The target is the RNA-binding protein KhpA from the Terrabacteria group.

Target sequence: MAEVNYENLVIELIKPLVTHPGDVKATSSTEDDKVLVKVKVNQDDLGRVIGKKGRVASAIRTLAHAVAIRQKQNVDIEFSADEESSN

Starting nanobody, numbered sequentially along the chain: QVQLVESGGGVVQTGDSLMLSCTVSGHTLSDYGVGWFRQTPRKQREFVAAILWDTGIKIYGNSVKGRFTVSRDNAKNMVYLRMNSLKPEDTAVYFCAVWDLDNLDGLLSSSYDYWGQGTQVTVSS

All structures and outcomes here are computed predictions, and none is a laboratory measurement.

True or false: isoleucine in place of the binder's Leu104 would boost predicted affinity. False; it stays about level. In CDR3, leucine only grazes the target's Gly47, while isoleucine rests against Gly47, Gly51 and Lys52. Other contacts come and go, including a loss between the binder's Trp99 and the target's Ile50, so the changes may cancel. The starting design remains the parent, the best design so far, on which each new mutant is built.

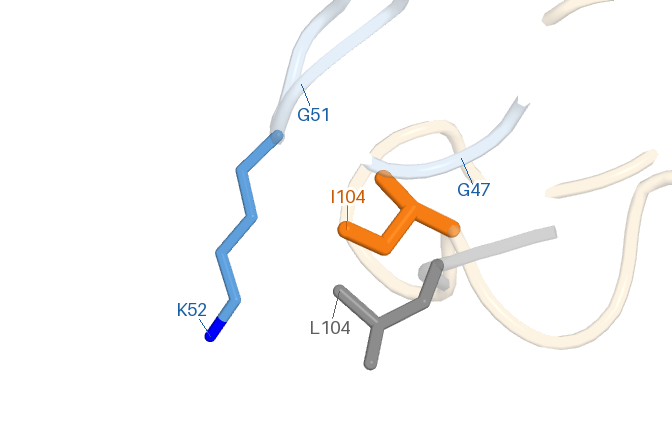
Isoleucine in place of Leu104 near the target's Gly47, Gly51 and Lys52, with the old side chain gray, the new one orange and the target blue. In every panel, a dashed line is a polar contact in that particular model; the text follows the consensus of the predictions, so the two can differ.

How does the mutant with arginine in place of Thr55 stack up against the parent on predicted binding? Behind it. This CDR2 threonine makes a backbone hydrogen bond to the target's Arg61, whereas the mutant has no reliably modelled position on the target. A long, positive side chain may be unwelcome so near another arginine.

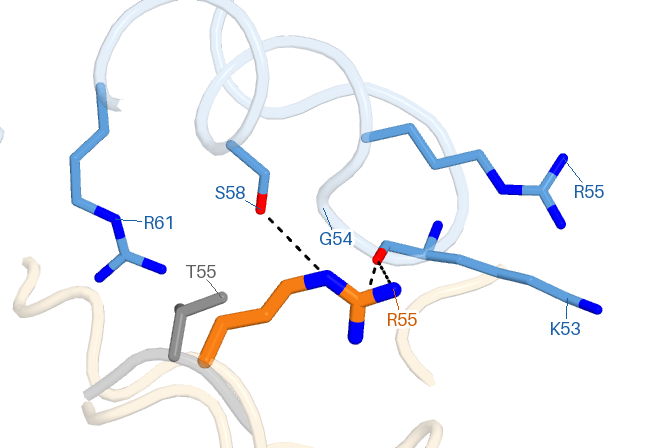
Arginine in place of Thr55, with the target's Lys53, Ser58 and Arg61.

Does glutamine in place of Leu52 make the binder stickier in the prediction? No, much less sticky. This CDR2 leucine only brushes the target's Ile50 and Gly54, yet with glutamine the docking becomes uncertain. Such light contact hardly explains the drop; perhaps leucine supports the loop or suits the nonpolar surroundings.

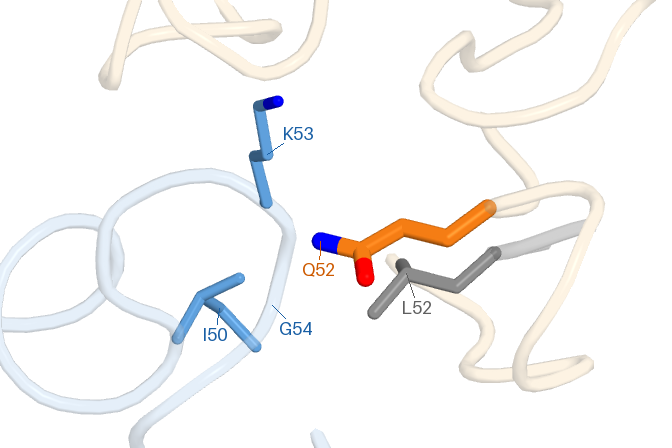
Glutamine in place of Leu52, with the target's Ile50, Lys53 and Gly54.

Were the binder to carry threonine in place of Ile57, how would it be expected to fare? Likely far worse than the parent. In CDR2, isoleucine nestles against the target's Ala57, Arg61 and Phe79, and the mutant finds no convincing fit. Threonine keeps the branched shape but is shorter and more polar, so it probably fills this largely hydrophobic spot poorly.

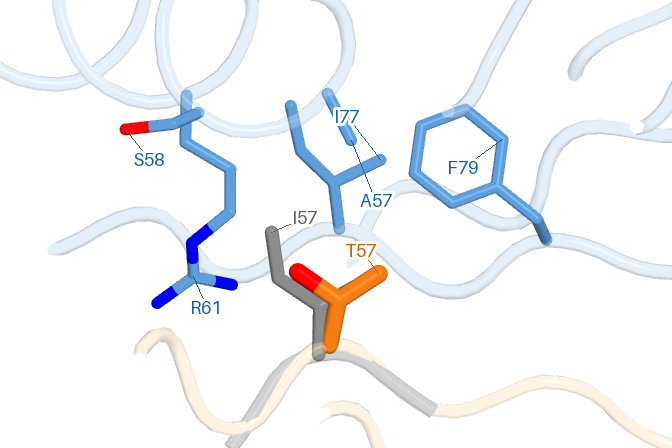
Threonine in place of Ile57, with the target's Ala57, Arg61 and Phe79.

True or false: isoleucine in place of Asp102 would raise predicted affinity. False; it goes down. The CDR3 aspartate lies against the target's Lys53, while isoleucine only skims Lys52 and Lys53, and the binder's Trp99 loses touch with the target's Ile50. An acidic side chain plausibly suits this lysine-bearing loop better than a hydrophobic one.

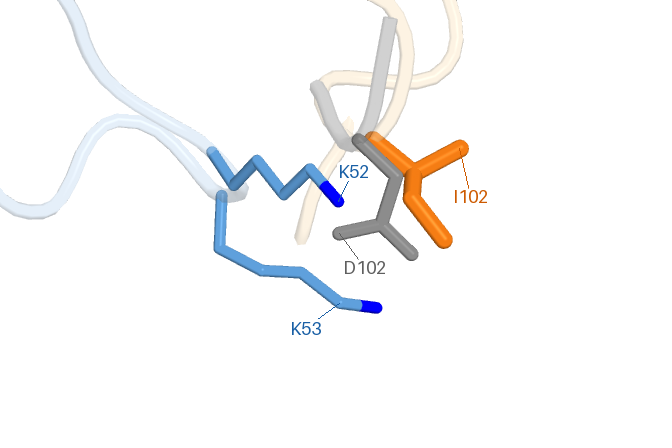
Isoleucine in place of Asp102, with the target's Lys52 and Lys53.

Where does aspartate in place of Leu52 leave modelled binding, relative to the parent? Far behind. Leucine's light touch on the target's Ile50 and Gly54 gives way to a complex that cannot be placed with confidence. Since neutral glutamine also fares badly, the loss of a hydrophobic side chain is a likelier cause than charge alone.

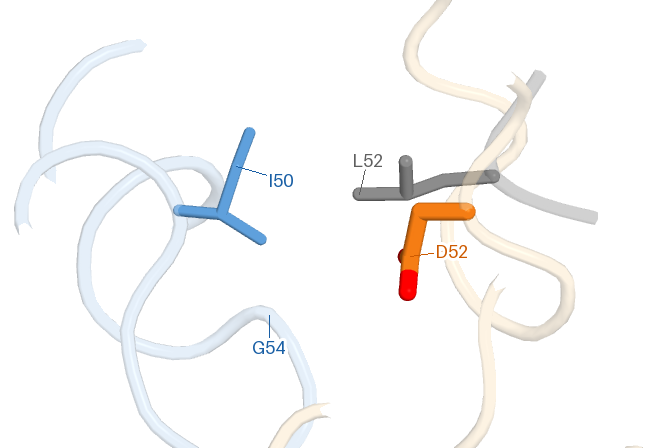
Aspartate in place of Leu52, with the target's Ile50 and Gly54.

Is the binder predicted to be stickier with tyrosine in place of Leu101? No, less sticky. This CDR3 leucine sits against the target's Lys53, and their backbones share a hydrogen bond. Tyrosine loses that bond and scarcely reaches the lysine, suggesting that the large ring hinders a close approach of the backbones.

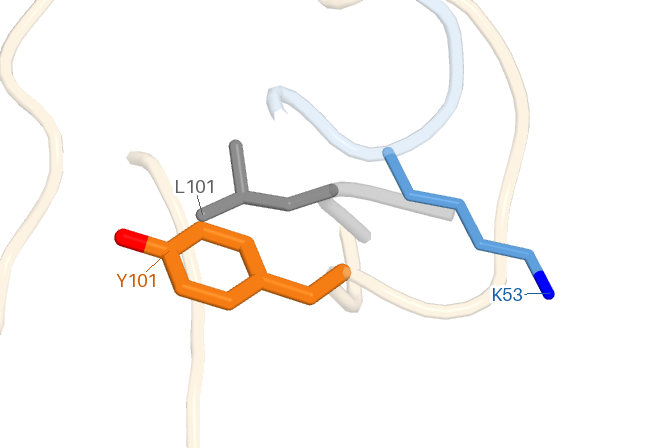
Tyrosine in place of Leu101 beside the target's Lys53, with the old binder laid onto the new pose.

If the binder carried glutamate in place of Asp31, how would its predicted binding compare? Likely on par with the parent. The CDR1 aspartate just grazes the target's Lys53, whereas the longer glutamate lies against it and forms a salt bridge. Exposed salt bridges often add little, and the binder's Glu46 also comes near the like-charged Glu83 of the target, which may offset any gain. Asp31 stays.

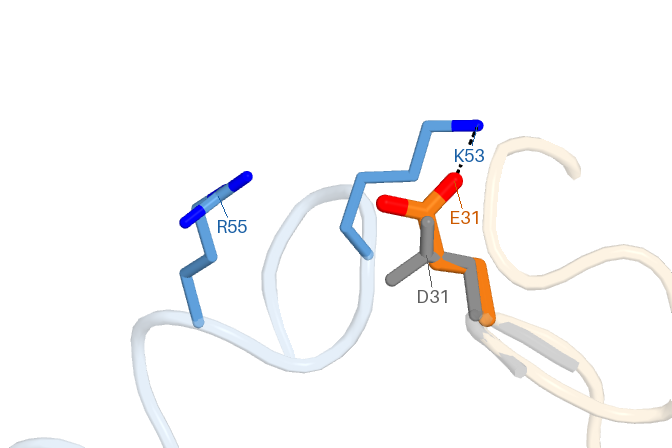
Glutamate in place of Asp31, with the target's Lys53 and Arg55.

True or false: tyrosine in place of Ile57 would strengthen computed binding. False; it weakens sharply. Isoleucine's fit among the target's Ala57, Arg61 and Phe79 is replaced by no dependable arrangement. With the smaller threonine also faring badly, the site seems to demand a particular size and shape.

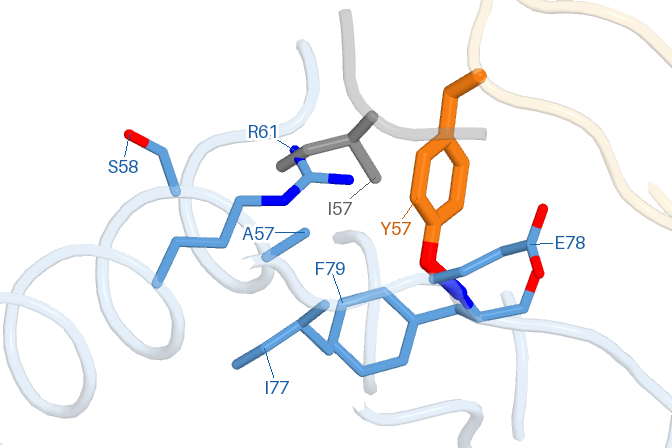
Tyrosine in place of Ile57, with the target's Ala57, Arg61 and Phe79.

How does the mutant with alanine in place of Leu101 compare with the parent on predicted binding? It comes out ahead and becomes the new parent. Alanine keeps both the backbone hydrogen bond and the packing with the target's Lys53. The binder's Asp31 now settles against Lys53 too, and its Leu104 against the target's Gly47, although Ile59, Tyr60 and Trp99 each give up some contact. Taken with the tyrosine result, this suggests that the backbone does the work here and a small side chain leaves it room.

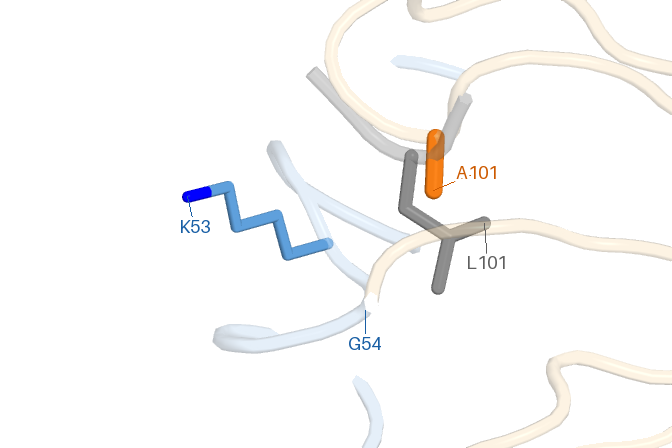
Alanine in place of Leu101, with the target's Lys53 and Gly54.

Does glutamate in place of Thr55 make the modelled binder stickier? No, far less sticky. In the current parent, threonine touches the target's Ser58 and keeps its backbone hydrogen bond to Arg61; with glutamate, the binding geometry is unresolved. Long side chains of both charges now lose here, which points to size, or to charge of any sign, as the trouble.

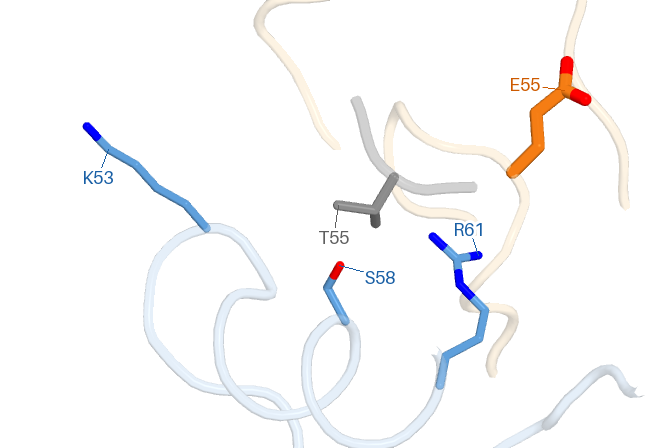
Glutamate in place of Thr55, laid onto the earlier design's pose, with the target's Lys53, Ser58 and Arg61.

Were the binder to carry phenylalanine in place of Leu107, how would it fare in the prediction? Likely on par with the parent. Either side chain at this CDR3 position leans on the target's Gln43 and Leu46. The ring seems to be tolerated without reaching anything new, and leucine is retained.

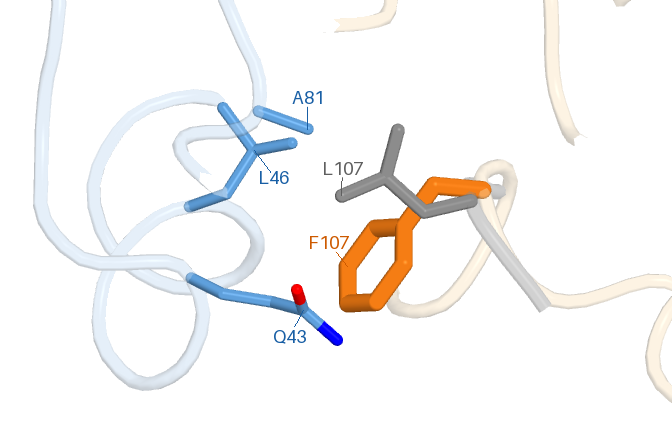
Phenylalanine in place of Leu107, with the target's Gln43, Leu46 and Ala81.

True or false: phenylalanine in place of Lys58 would boost predicted affinity. False; it falls steeply. This CDR2 lysine pairs its backbone with the target's Phe79, on a strand that also carries Asp76 and Glu78. The mutant has no trustworthy docking. A backbone bond needs no particular side chain, so the likely problem is exchanging a flexible positive group for an oily ring beside those acids.

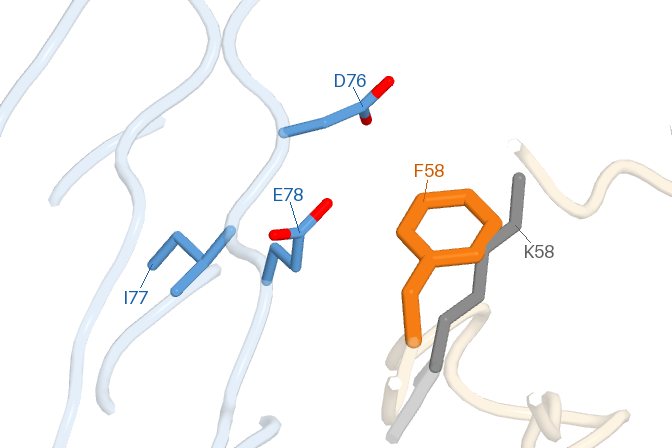
Phenylalanine in place of Lys58, with the target's Asp76, Ile77 and Glu78.

How does alanine in place of Ile57 stack up against the parent on expected binding? Far behind. Isoleucine reaches the target's Ala57, Arg61 and Phe79, but the alanine mutant cannot be seated with any certainty. A lone methyl group probably leaves a gap, so being nonpolar appears insufficient without the right volume.

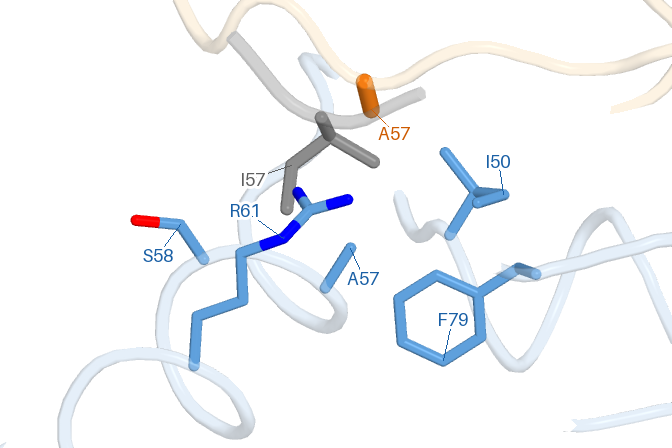
Alanine in place of Ile57, with the target's Ala57, Arg61 and Phe79.

Does leucine in place of Asp102 make the binder stickier, as computed? No, much less sticky. Aspartate's packing with the target's Lys53 dwindles to a faint touch on Lys52 and Lys53, and the binder shifts on the target. As with isoleucine, a hydrophobic group seems a poor substitute for an acid beside this basic loop.

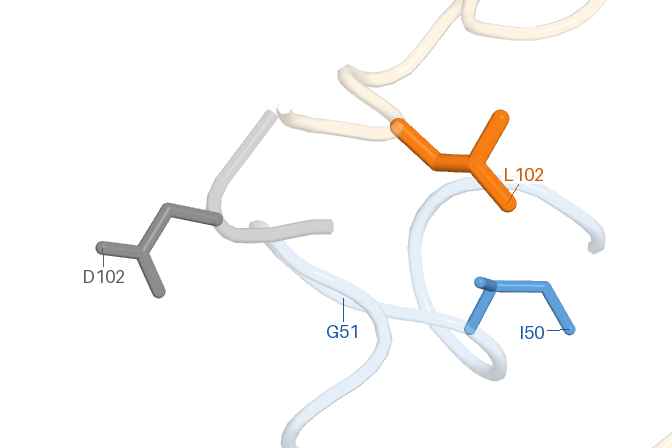
Leucine in place of Asp102, with the target's Ile50 and Gly51 and the old binder laid onto the new pose.

With asparagine in place of Leu52, how would the binder be expected to fare? Likely far worse than the parent. Leucine again only brushes the target's Ile50 and Gly54, and the mutant's placement is in doubt. Asparagine is close to leucine in shape, which strengthens the inference that polarity is the problem, though the contacts themselves do not show why.

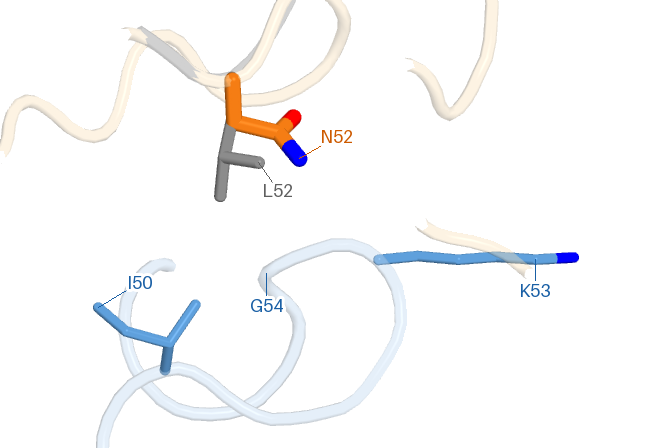
Asparagine in place of Leu52, laid onto the earlier design's pose, with the target's Ile50, Lys53 and Gly54.

True or false: arginine in place of Lys58 would increase predicted affinity. True, it goes up. Arginine keeps lysine's backbone hydrogen bond with the target's Phe79, and adds salt bridges to Asp76 and Glu78 while lying along Glu78. Next door, the binder's Ile59 regains its contact with the target's Leu46, and Tyr60 its backbone bond with Ala81. Arginine's broad charged tip probably spans the acids better than lysine's. This mutant, which also carries Ala101, becomes the parent.

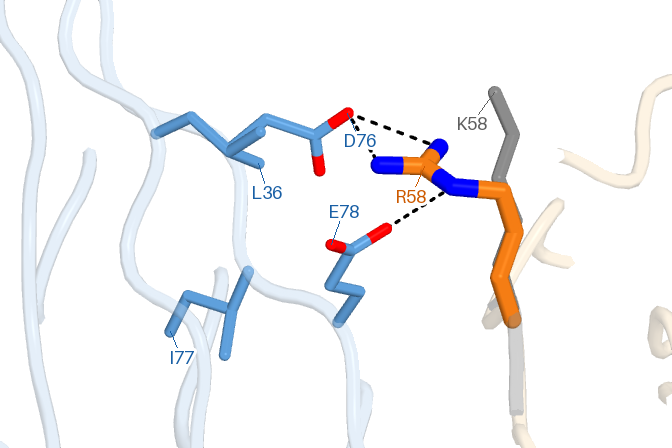
Arginine in place of Lys58, with the target's Leu36, Asp76 and Glu78.

How does the mutant with lysine in place of Ile59 measure up to the parent on modelled binding? It falls far behind. This CDR2 isoleucine presses against the target's Leu46 and Ile50, and with lysine no clear binding mode emerges. Putting a charge against that hydrophobic patch is presumably costly.

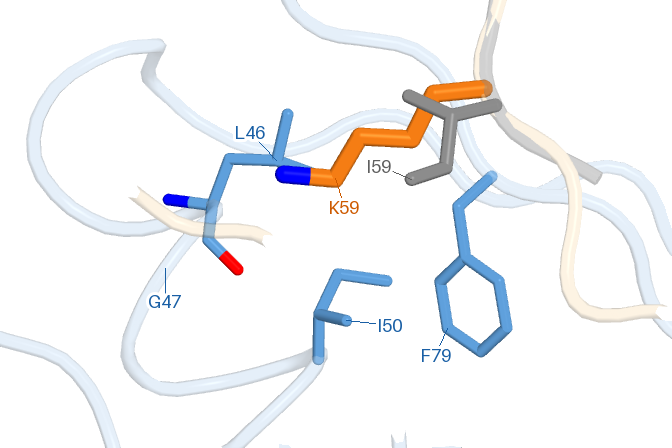
Lysine in place of Ile59, laid onto the earlier design's pose, with the target's Leu46, Ile50 and Phe79.

Does phenylalanine in place of Gly106 make the binder stickier in the prediction? Yes, much stickier, and the swap is kept. The CDR3 glycine has no consistent contact with the target, whereas phenylalanine lies across Leu46, Gly47 and Ile50. The ring probably covers hydrophobic helix surface that was going unused, with the target's glycine leaving space for it to come close.

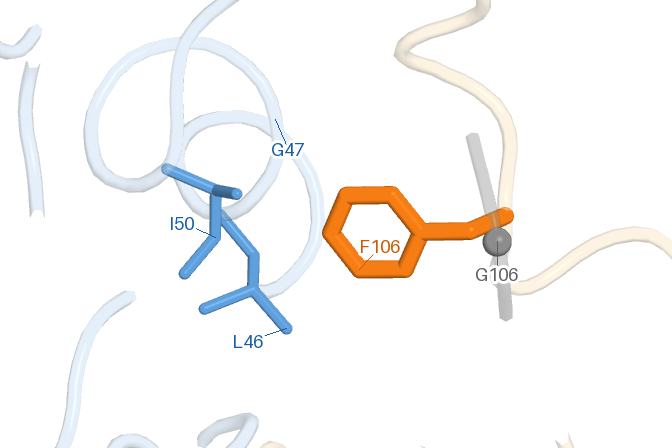
Phenylalanine in place of Gly106, with the target's Leu46, Gly47 and Ile50.

The best design overall carries alanine in place of Leu101, arginine in place of Lys58 and phenylalanine in place of Gly106. It is predicted to bind far better than the starting nanobody, and its interface is modelled with confidence.

Final sequence: QVQLVESGGGVVQTGDSLMLSCTVSGHTLSDYGVGWFRQTPRKQREFVAAILWDTGIRIYGNSVKGRFTVSRDNAKNMVYLRMNSLKPEDTAVYFCAVWDADNLDFLLSSSYDYWGQGTQVTVSS

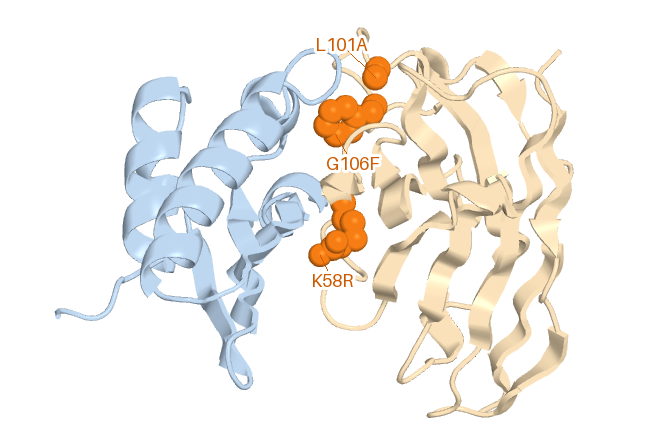
The whole final complex, with the target pale blue, the binder pale orange and the side chains that differ from the start as orange spheres.

Against KhpA, the predictions favor hydrophobic cover for the helix bearing Leu46, Gly47 and Ile50, supplied by the binder's Ile59, Phe106 and Leu107, with Leu104 alongside. They favor isoleucine at binder position 57, fitted against the target's Ala57, Arg61 and Phe79. Along the target's strand, the binder's Arg58 and Tyr60 make backbone bonds with Phe79 and Ala81, and arginine is the preferred partner for Asp76 and Glu78. Around the target's Lys53, the preference is for a small residue at binder position 101 that preserves the backbone bond, with acidic neighbours at 31 and 102.

On the binder, the predictions argue against polar replacements for Leu52, long charged side chains at 55, and smaller or bulkier residues at 57. They also disfavor an aromatic ring at 58 or 101, a positive charge at 59, and hydrophobic replacements for Asp102.